The starting design is a helical minibinder of 94 residues, modelled with its first helix lying against the helices of the exodeoxyribonuclease 7 small subunit from Pseudomonadota.

Target sequence: MTMASAPSPVEKMAFESALAELETIVKNLESGKVSLEESITAYERGMALKSHCEAKLRDAQMKIEKIVVGSNGSLTTQKFEDK

Starting binder: SEEEELLDELKKTVRKFQIALVALSDKIDAGASEKSIKKALKKLKKARKKRKKAKKKFKKYLKKNGPPSKKVKRAIRAAIADGQGLLLEDFLNQ

Predicted structure:
Amino acid sequence: MTMASAPSPVEKMAFESALAELETIVKNLESGKVSLEESITAYERGMALKSHCEAKLRDAQMKIEKIVVGSNGSLTTQKFEDK
Amino acid sequence: SEEEELLDELKKTVRKFQIALVALSDKIDAGASEKSIKKALKKLKKARKKRKKAKKKFKKYLKKNGPPSKKVKRAIRAAIADGQGLLLEDFLNQ
Repeated sequence: MTMASAPSPVEKMAFESALAELETIVKNLESGKVSLEESITAYERGMALKSHCEAKLRDAQMKIEKIVVGSNGSLTTQKFEDK
Repeated sequence: SEEEELLDELKKTVRKFQIALVALSDKIDAGASEKSIKKALKKLKKARKKRKKAKKKFKKYLKKNGPPSKKVKRAIRAAIADGQGLLLEDFLNQ
């Protein structure tokens, strides 16, 4: 069974990996050494990576804020940070 | 330059803070142990403190030396484009 490797789908990427790839794409685009066709492909993937990273960040912030609110009365973010 | 070094350190600390934040969220989603969650929260607290220190240093430099150079403004806009924008946007409103 022979399978060619494929690029990772953006929506399945771990945050750290997606952020690292996005940083590389931006660096390469700023270099000016990328063909027009390659630039268009990189821009499209970069936009997807950016959206993915932003979604993960918003979700994480809401979850942590939800923990504090949902534990109202006895638990706070400060209680977790102090321990 | 000093300006560039301060921005690079701020970008580094923002990235580490974002990674720690999502890592904590992932552990909560996975039903990780209380010990694992406490460890991740401790990492997040440390990363937040380092980011706040780096931000304060950069703001202090700008107060003393004026607004960012055109090169540094471009670097800040690039950082916003690469997913750090939620934490760096403050510097473009000056």

Along that first helix, the binder's Q18, I19 and V22 gather around target F15, while its L21, L24, S25 and I28 cover target A60, I64 and I67. Salt bridges flank this stretch, from binder R15 to target E23 and from binder D29 to target K63. Farther along the binder, D82 and Q84 also meet target E23, and L86 rests on target L57.

Every structure and outcome here is computed, with nothing measured in a lab. Each mutant is built on and compared with the reference, the best design up to that point.

## V22D and A78F

Is binding gained or reduced with V22D and A78F? Reduced, by prediction. Binder V22 sits against target F15, K56 and L57, while A78, in the third helix, only grazes target E30. The mutant cannot be placed reliably. Burying a charge beside F15 and L57 is a plausible cost, but the two changes are not separated.

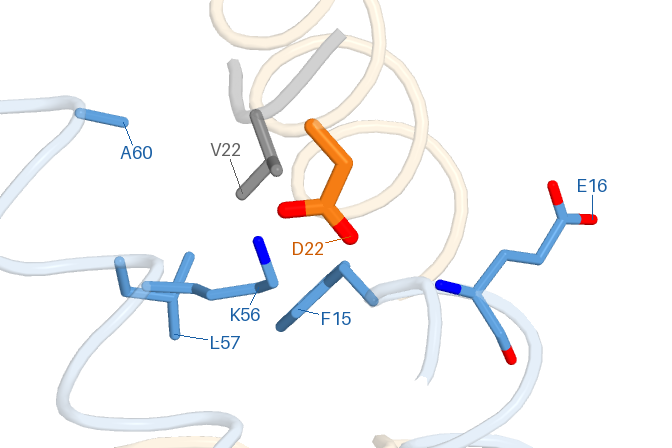
V22D laid onto the reference pose near target F15, K56 and L57, with the old side chain gray, the new one orange and target residues blue. Only one of the repeated predictions is pictured each time, with dashes for its possible hydrogen bonds; a bond that most other predictions lack is treated as absent in the text.

## L87Y

How does L87Y compare with the reference? It probably matches it. Binder L87, in the fourth helix, has no lasting target contact, and tyrosine adds a hydrogen bond to target Q61. Meanwhile binder L86 loses contact with target L57, so gain and loss may cancel. The starting design remains the reference.

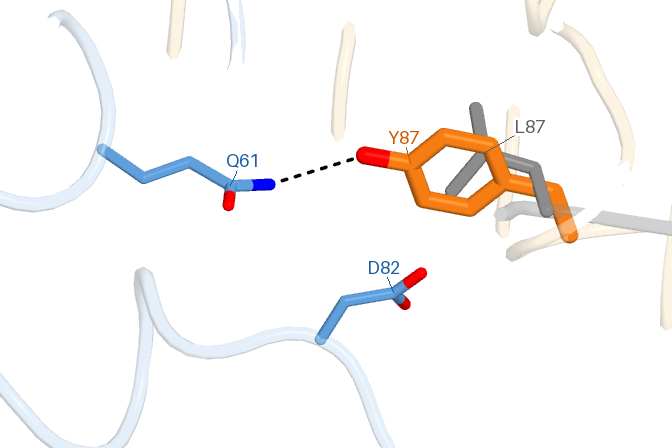
L87Y with target Q61 and D82.

## L21V and K45N

Is the mutant with L21V and K45N predicted to bind more strongly? No, it appears comparable, and is not kept. Binder L21 lies on target A60 and I64, while K45, in the second helix, has no regular partner on the target. The mutant's pose is uncertain, so contacts cannot explain the tie.

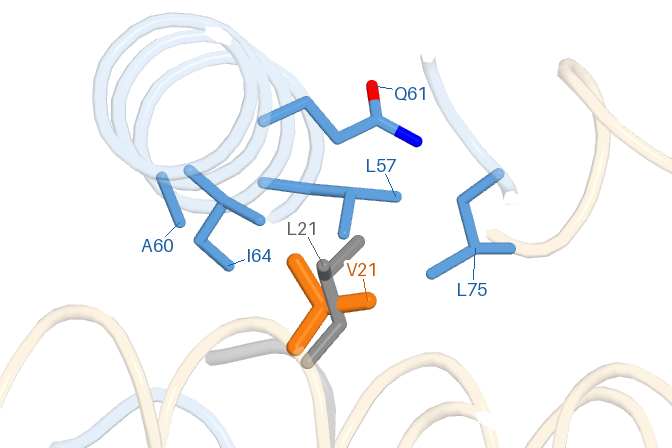
L21V with target L57, A60, Q61 and I64.

## Q18L and V22Y

Do Q18L and V22Y raise or lower binding? They are predicted to lower it. Binder Q18 and V22 both touch target F15 and L57, so this mutant removes a polar amide and adds a large ring over the same patch. No dependable pose emerges, and either change, or their combination, could be responsible.

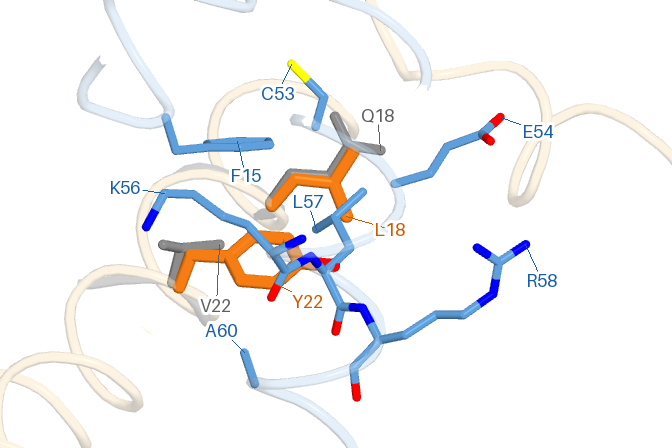
Q18L and V22Y laid onto the reference pose near target F15, K56 and L57.

## I19M

What does I19M do to this binder's standing? It probably leaves it level with the reference. Binder I19 touches target F15 and E16, whereas the more flexible methionine touches only E16. The pose shifts and binder S25 gains a hydrogen bond to target K63, perhaps offsetting the loss. Isoleucine stays.

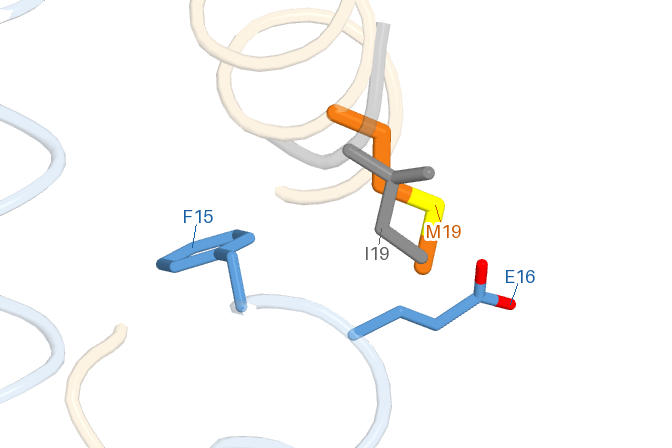
I19M with target F15 and E16.

## S25W and R48K

Should we expect stronger binding from S25W with R48K? No, the modelled binding is weaker. The binder's small S25 sits against target A60, and its R48 just brushes target E81. Tryptophan may be too bulky where the helices approach so closely, though with two changes and no trustworthy pose, that remains an inference.

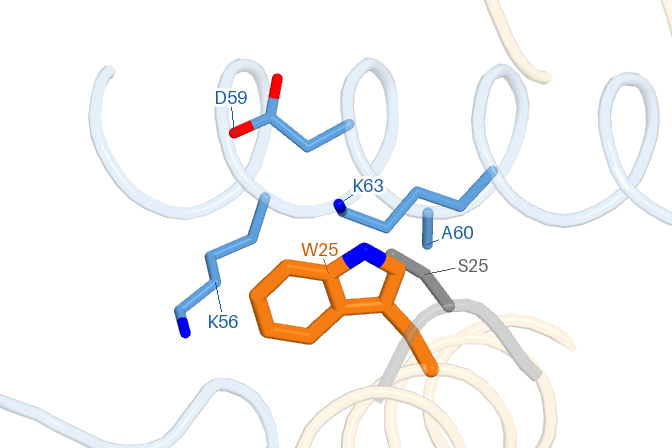
S25W with target K56, D59, A60 and K63.

## K38E and L41G

Is binding gained or reduced with K38E and L41G? Neither; the prediction is about unchanged. Neither of these second-helix residues steadily touches the target beforehand, and afterward G41 only skims target L75. Their small part in the interface may be why a charge reversal and a helix-weakening glycine pass unnoticed. Neither is carried forward.

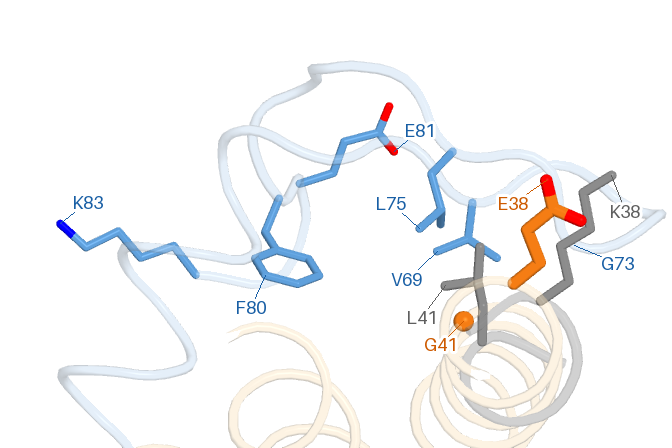
K38E and L41G with target V69, L75 and F80.

## L21K

How does L21K fare against the reference? It probably outperforms it, and becomes the new reference. Lysine keeps leucine's contacts with target A60 and I64 and adds a hydrogen bond to target Q61, although binder L86 leaves target L57. The likely advantage is that lysine does two jobs: its carbon chain covers a nonpolar surface while its amino group reaches a polar partner.

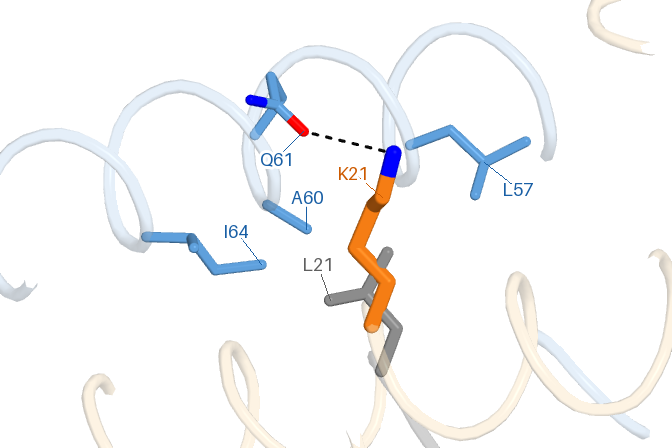
L21K with target L57, A60, Q61 and I64.

## L87Y alongside K21

With K21 in place, is the L87Y mutant predicted to bind more strongly? Yes, it appears to, and Y87 joins the reference. Where leucine has no steady contact, tyrosine now hydrogen bonds to target D82. The binder's second helix also engages the target's tail: R51 lies against target K83 and bonds to its backbone, and K52 forms a salt bridge with target E81. Earlier, this tyrosine bonded to target Q61 for no net gain. With K21 occupying Q61, it may be steered toward the tail.

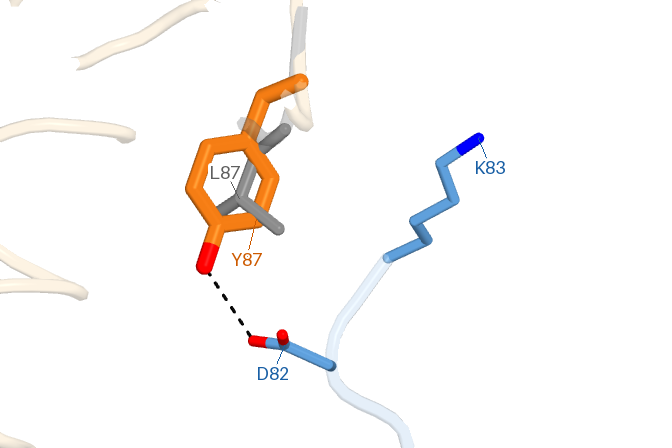
L87Y with target D82 and K83.

## V22A

Does V22A strengthen or weaken binding? It weakens predicted binding greatly. Binder V22 fits against target F15 and L57, and the alanine mutant has no reliable pose. Trimming valine's branched side chain to a methyl group probably leaves this hydrophobic patch underfilled.

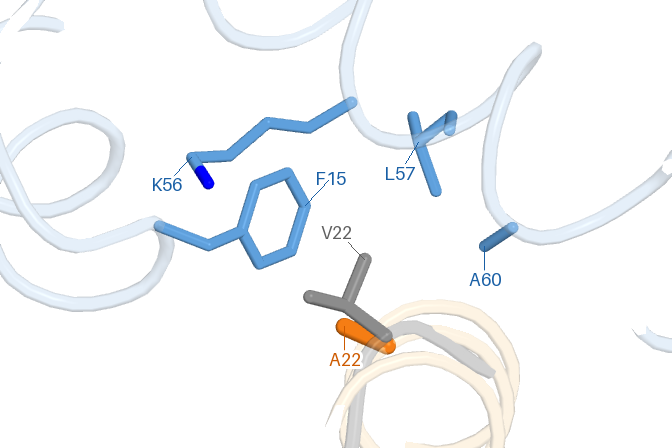
V22A laid onto the reference pose near target F15 and L57.

## V22Q

How does V22Q measure up to the reference? It probably falls far short. Again the binder cannot be placed with confidence. Glutamine is larger than valine, so lack of bulk cannot be the whole story at this position. Its polar amide is presumably a poor partner for target F15 and L57.

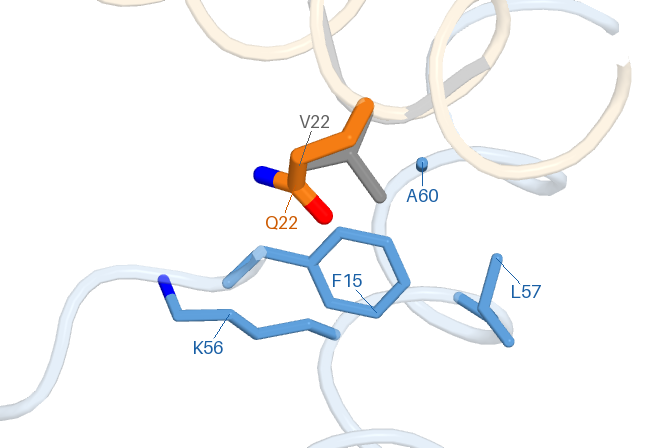
V22Q laid onto the reference pose near target F15 and L57.

## R48N and Y87R

Is the mutant with R48N and Y87R predicted to bind more tightly? No, it appears to bind far more weakly. In the reference, binder R48 rests on target F80 and binder Y87 bonds to target D82, but neither replacement holds a contact. The pose shifts, and although binder I19 gains target F15, the binder's K21, I28 and L44 lose target D82, K63 and I64, respectively. Releasing the tail may unsettle the wider interface, but we cannot divide the blame between the changes.

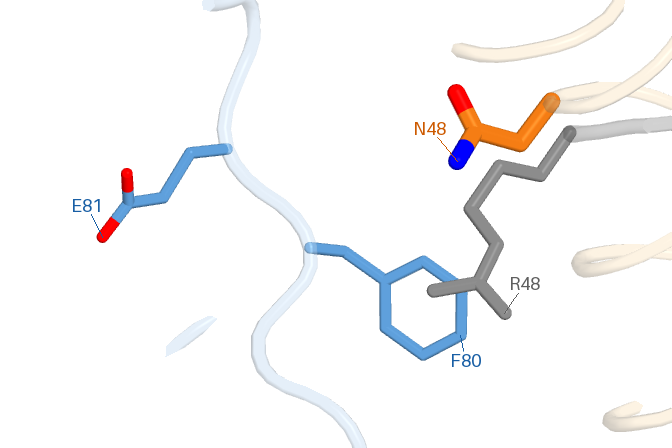
R48N with target F80 and E81.

## R15V

Is binding gained or reduced with R15V? Reduced, according to the prediction. Both arginine and valine touch target L19. Elsewhere, binder I19 gains target F15 and binder L86 loses target K83, which does not clearly explain the drop. Arginine pairs with target E23 in the starting design, so losing positive charge near that acid may matter.

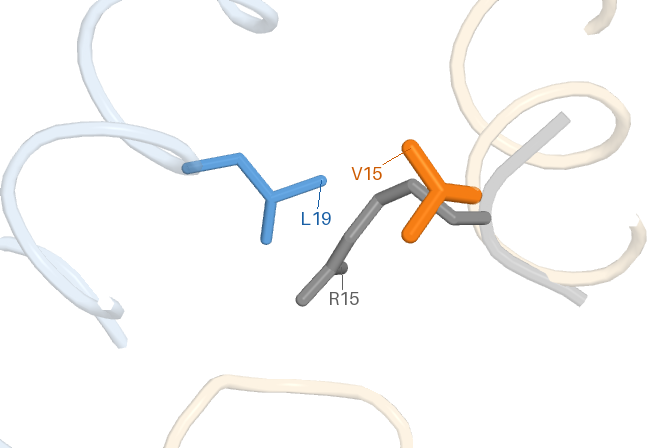
R15V with target L19.

## V22Y and D82A

How do V22Y and D82A together compare with the reference? They probably outperform it, and both are carried forward. At binder position 22, tyrosine keeps target F15 and trades L57 for K56, while binder K21 picks up L57. Binder D82 touches target L22 and V26 close to the like charge of target E23; alanine keeps V26 and removes that charge.

Relief of repulsion is a plausible reason, though neither change is tested alone. The gain comes despite lost contacts from binder F17 to target D82, from binder Q18 to target F15, and from binder R51 to the backbone of target K83.

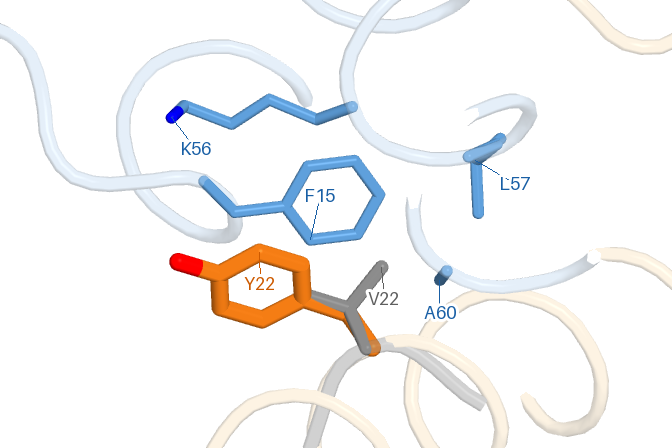
V22Y with target F15, K56, L57 and A60.

## E34Q

Is the E34Q mutant expected to bind more strongly? No, it looks comparable, and the reference stands. Binder E34, in the second helix, touches target L75, while glutamine makes no lasting contact. That contact seems to contribute little.

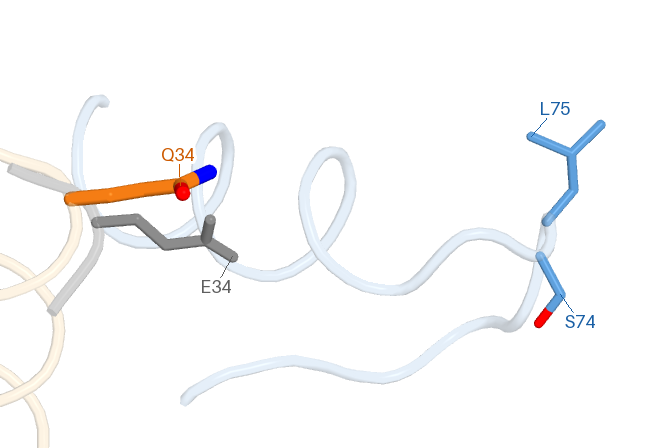
E34Q with target S74 and L75.

## K21L

Does binding rise or fall with K21L? It is predicted to fall steeply. Binder K21 lies across target L57, A60 and I64, hydrogen bonds to target Q61 and forms a salt bridge with target D82. Leucine touches Q61 and I64 but can make neither polar link. New bonds from binder S25 to target K63 and from binder R51 to target D82 do not make up the difference, which suggests that lysine's charged tip matters here.

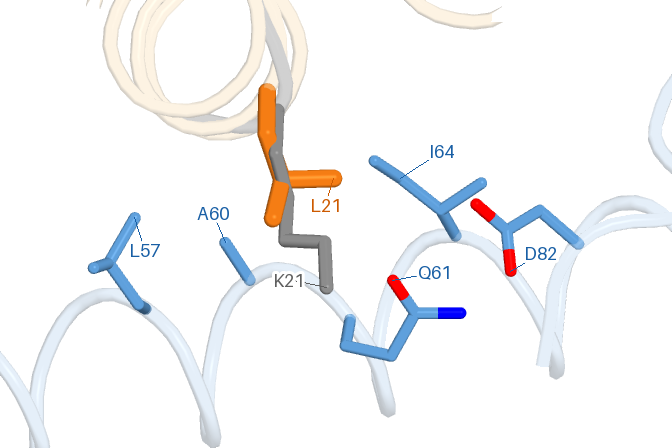
K21L with target A60, Q61, I64 and D82.

## Y22V and R51K

Where do Y22V and R51K leave this binder relative to the reference? Probably ahead, and both are kept. Valine holds target F15 and exchanges K56 for L57, which binder K21 gives up. Binder Q18 regains target F15, and binder A82 gains target E23. Binder R51 bonds to the backbone of target D82, whereas lysine only brushes target K83. A snugger fit for valine is a reasonable guess, but R51K may contribute too.

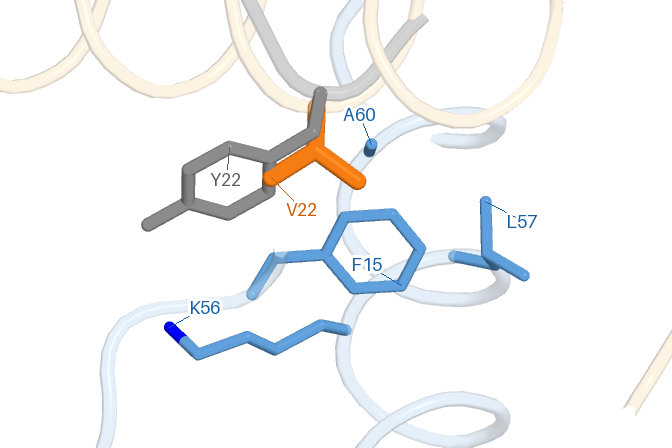
Y22V with target F15, K56, L57 and A60.

## What the target wants

That last mutant is the best design overall, ranking far above the start with a confidently predicted interface. It carries L21K, R51K, D82A and L87Y.

Final binder: SEEEELLDELKKTVRKFQIAKVALSDKIDAGASEKSIKKALKKLKKARKKKKKAKKKFKKYLKKNGPPSKKVKRAIRAAIAAGQGLYLEDFLNQ

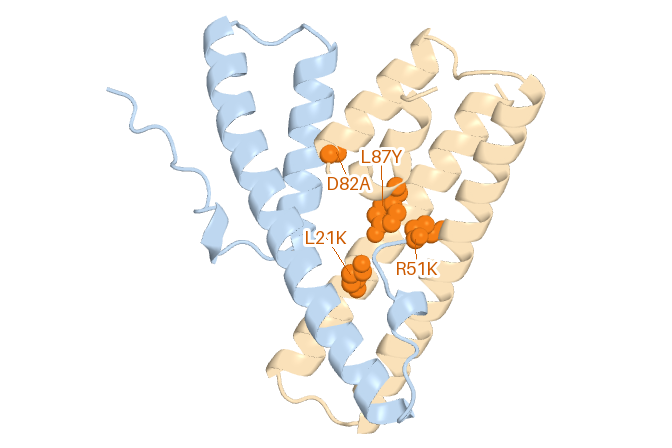
The final complex, with the target pale blue, the binder pale orange and the side chains changed by L21K, R51K, D82A and L87Y as orange spheres.

The predictions favor an interface carried by the binder's first helix. Position 22 needs a hydrophobic side chain with enough bulk to cover target F15. Valine serves well, and tyrosine appears in one improved pair and one worsened pair. Position 21 favors lysine, which covers target A60 and I64 while reaching Q61. Around them, binder Q18, I19, L24, S25 and I28 supply packing, and binder R15 and D29 pair with target E23 and K63.

Beyond that helix, the predictions favor holding the target's tail, with tyrosine at binder position 87 once K21 is present, and probably arginine at 48. They also lean toward a small, neutral residue at binder position 82, beside target E23, though the evidence for 48 and 82 comes from paired changes.

They argue against alanine or glutamine at binder position 22, leucine at 21 and valine at 15. Less certainly, because these come with other changes, they discourage an acid at 22 or 82 and a bulky ring at 25.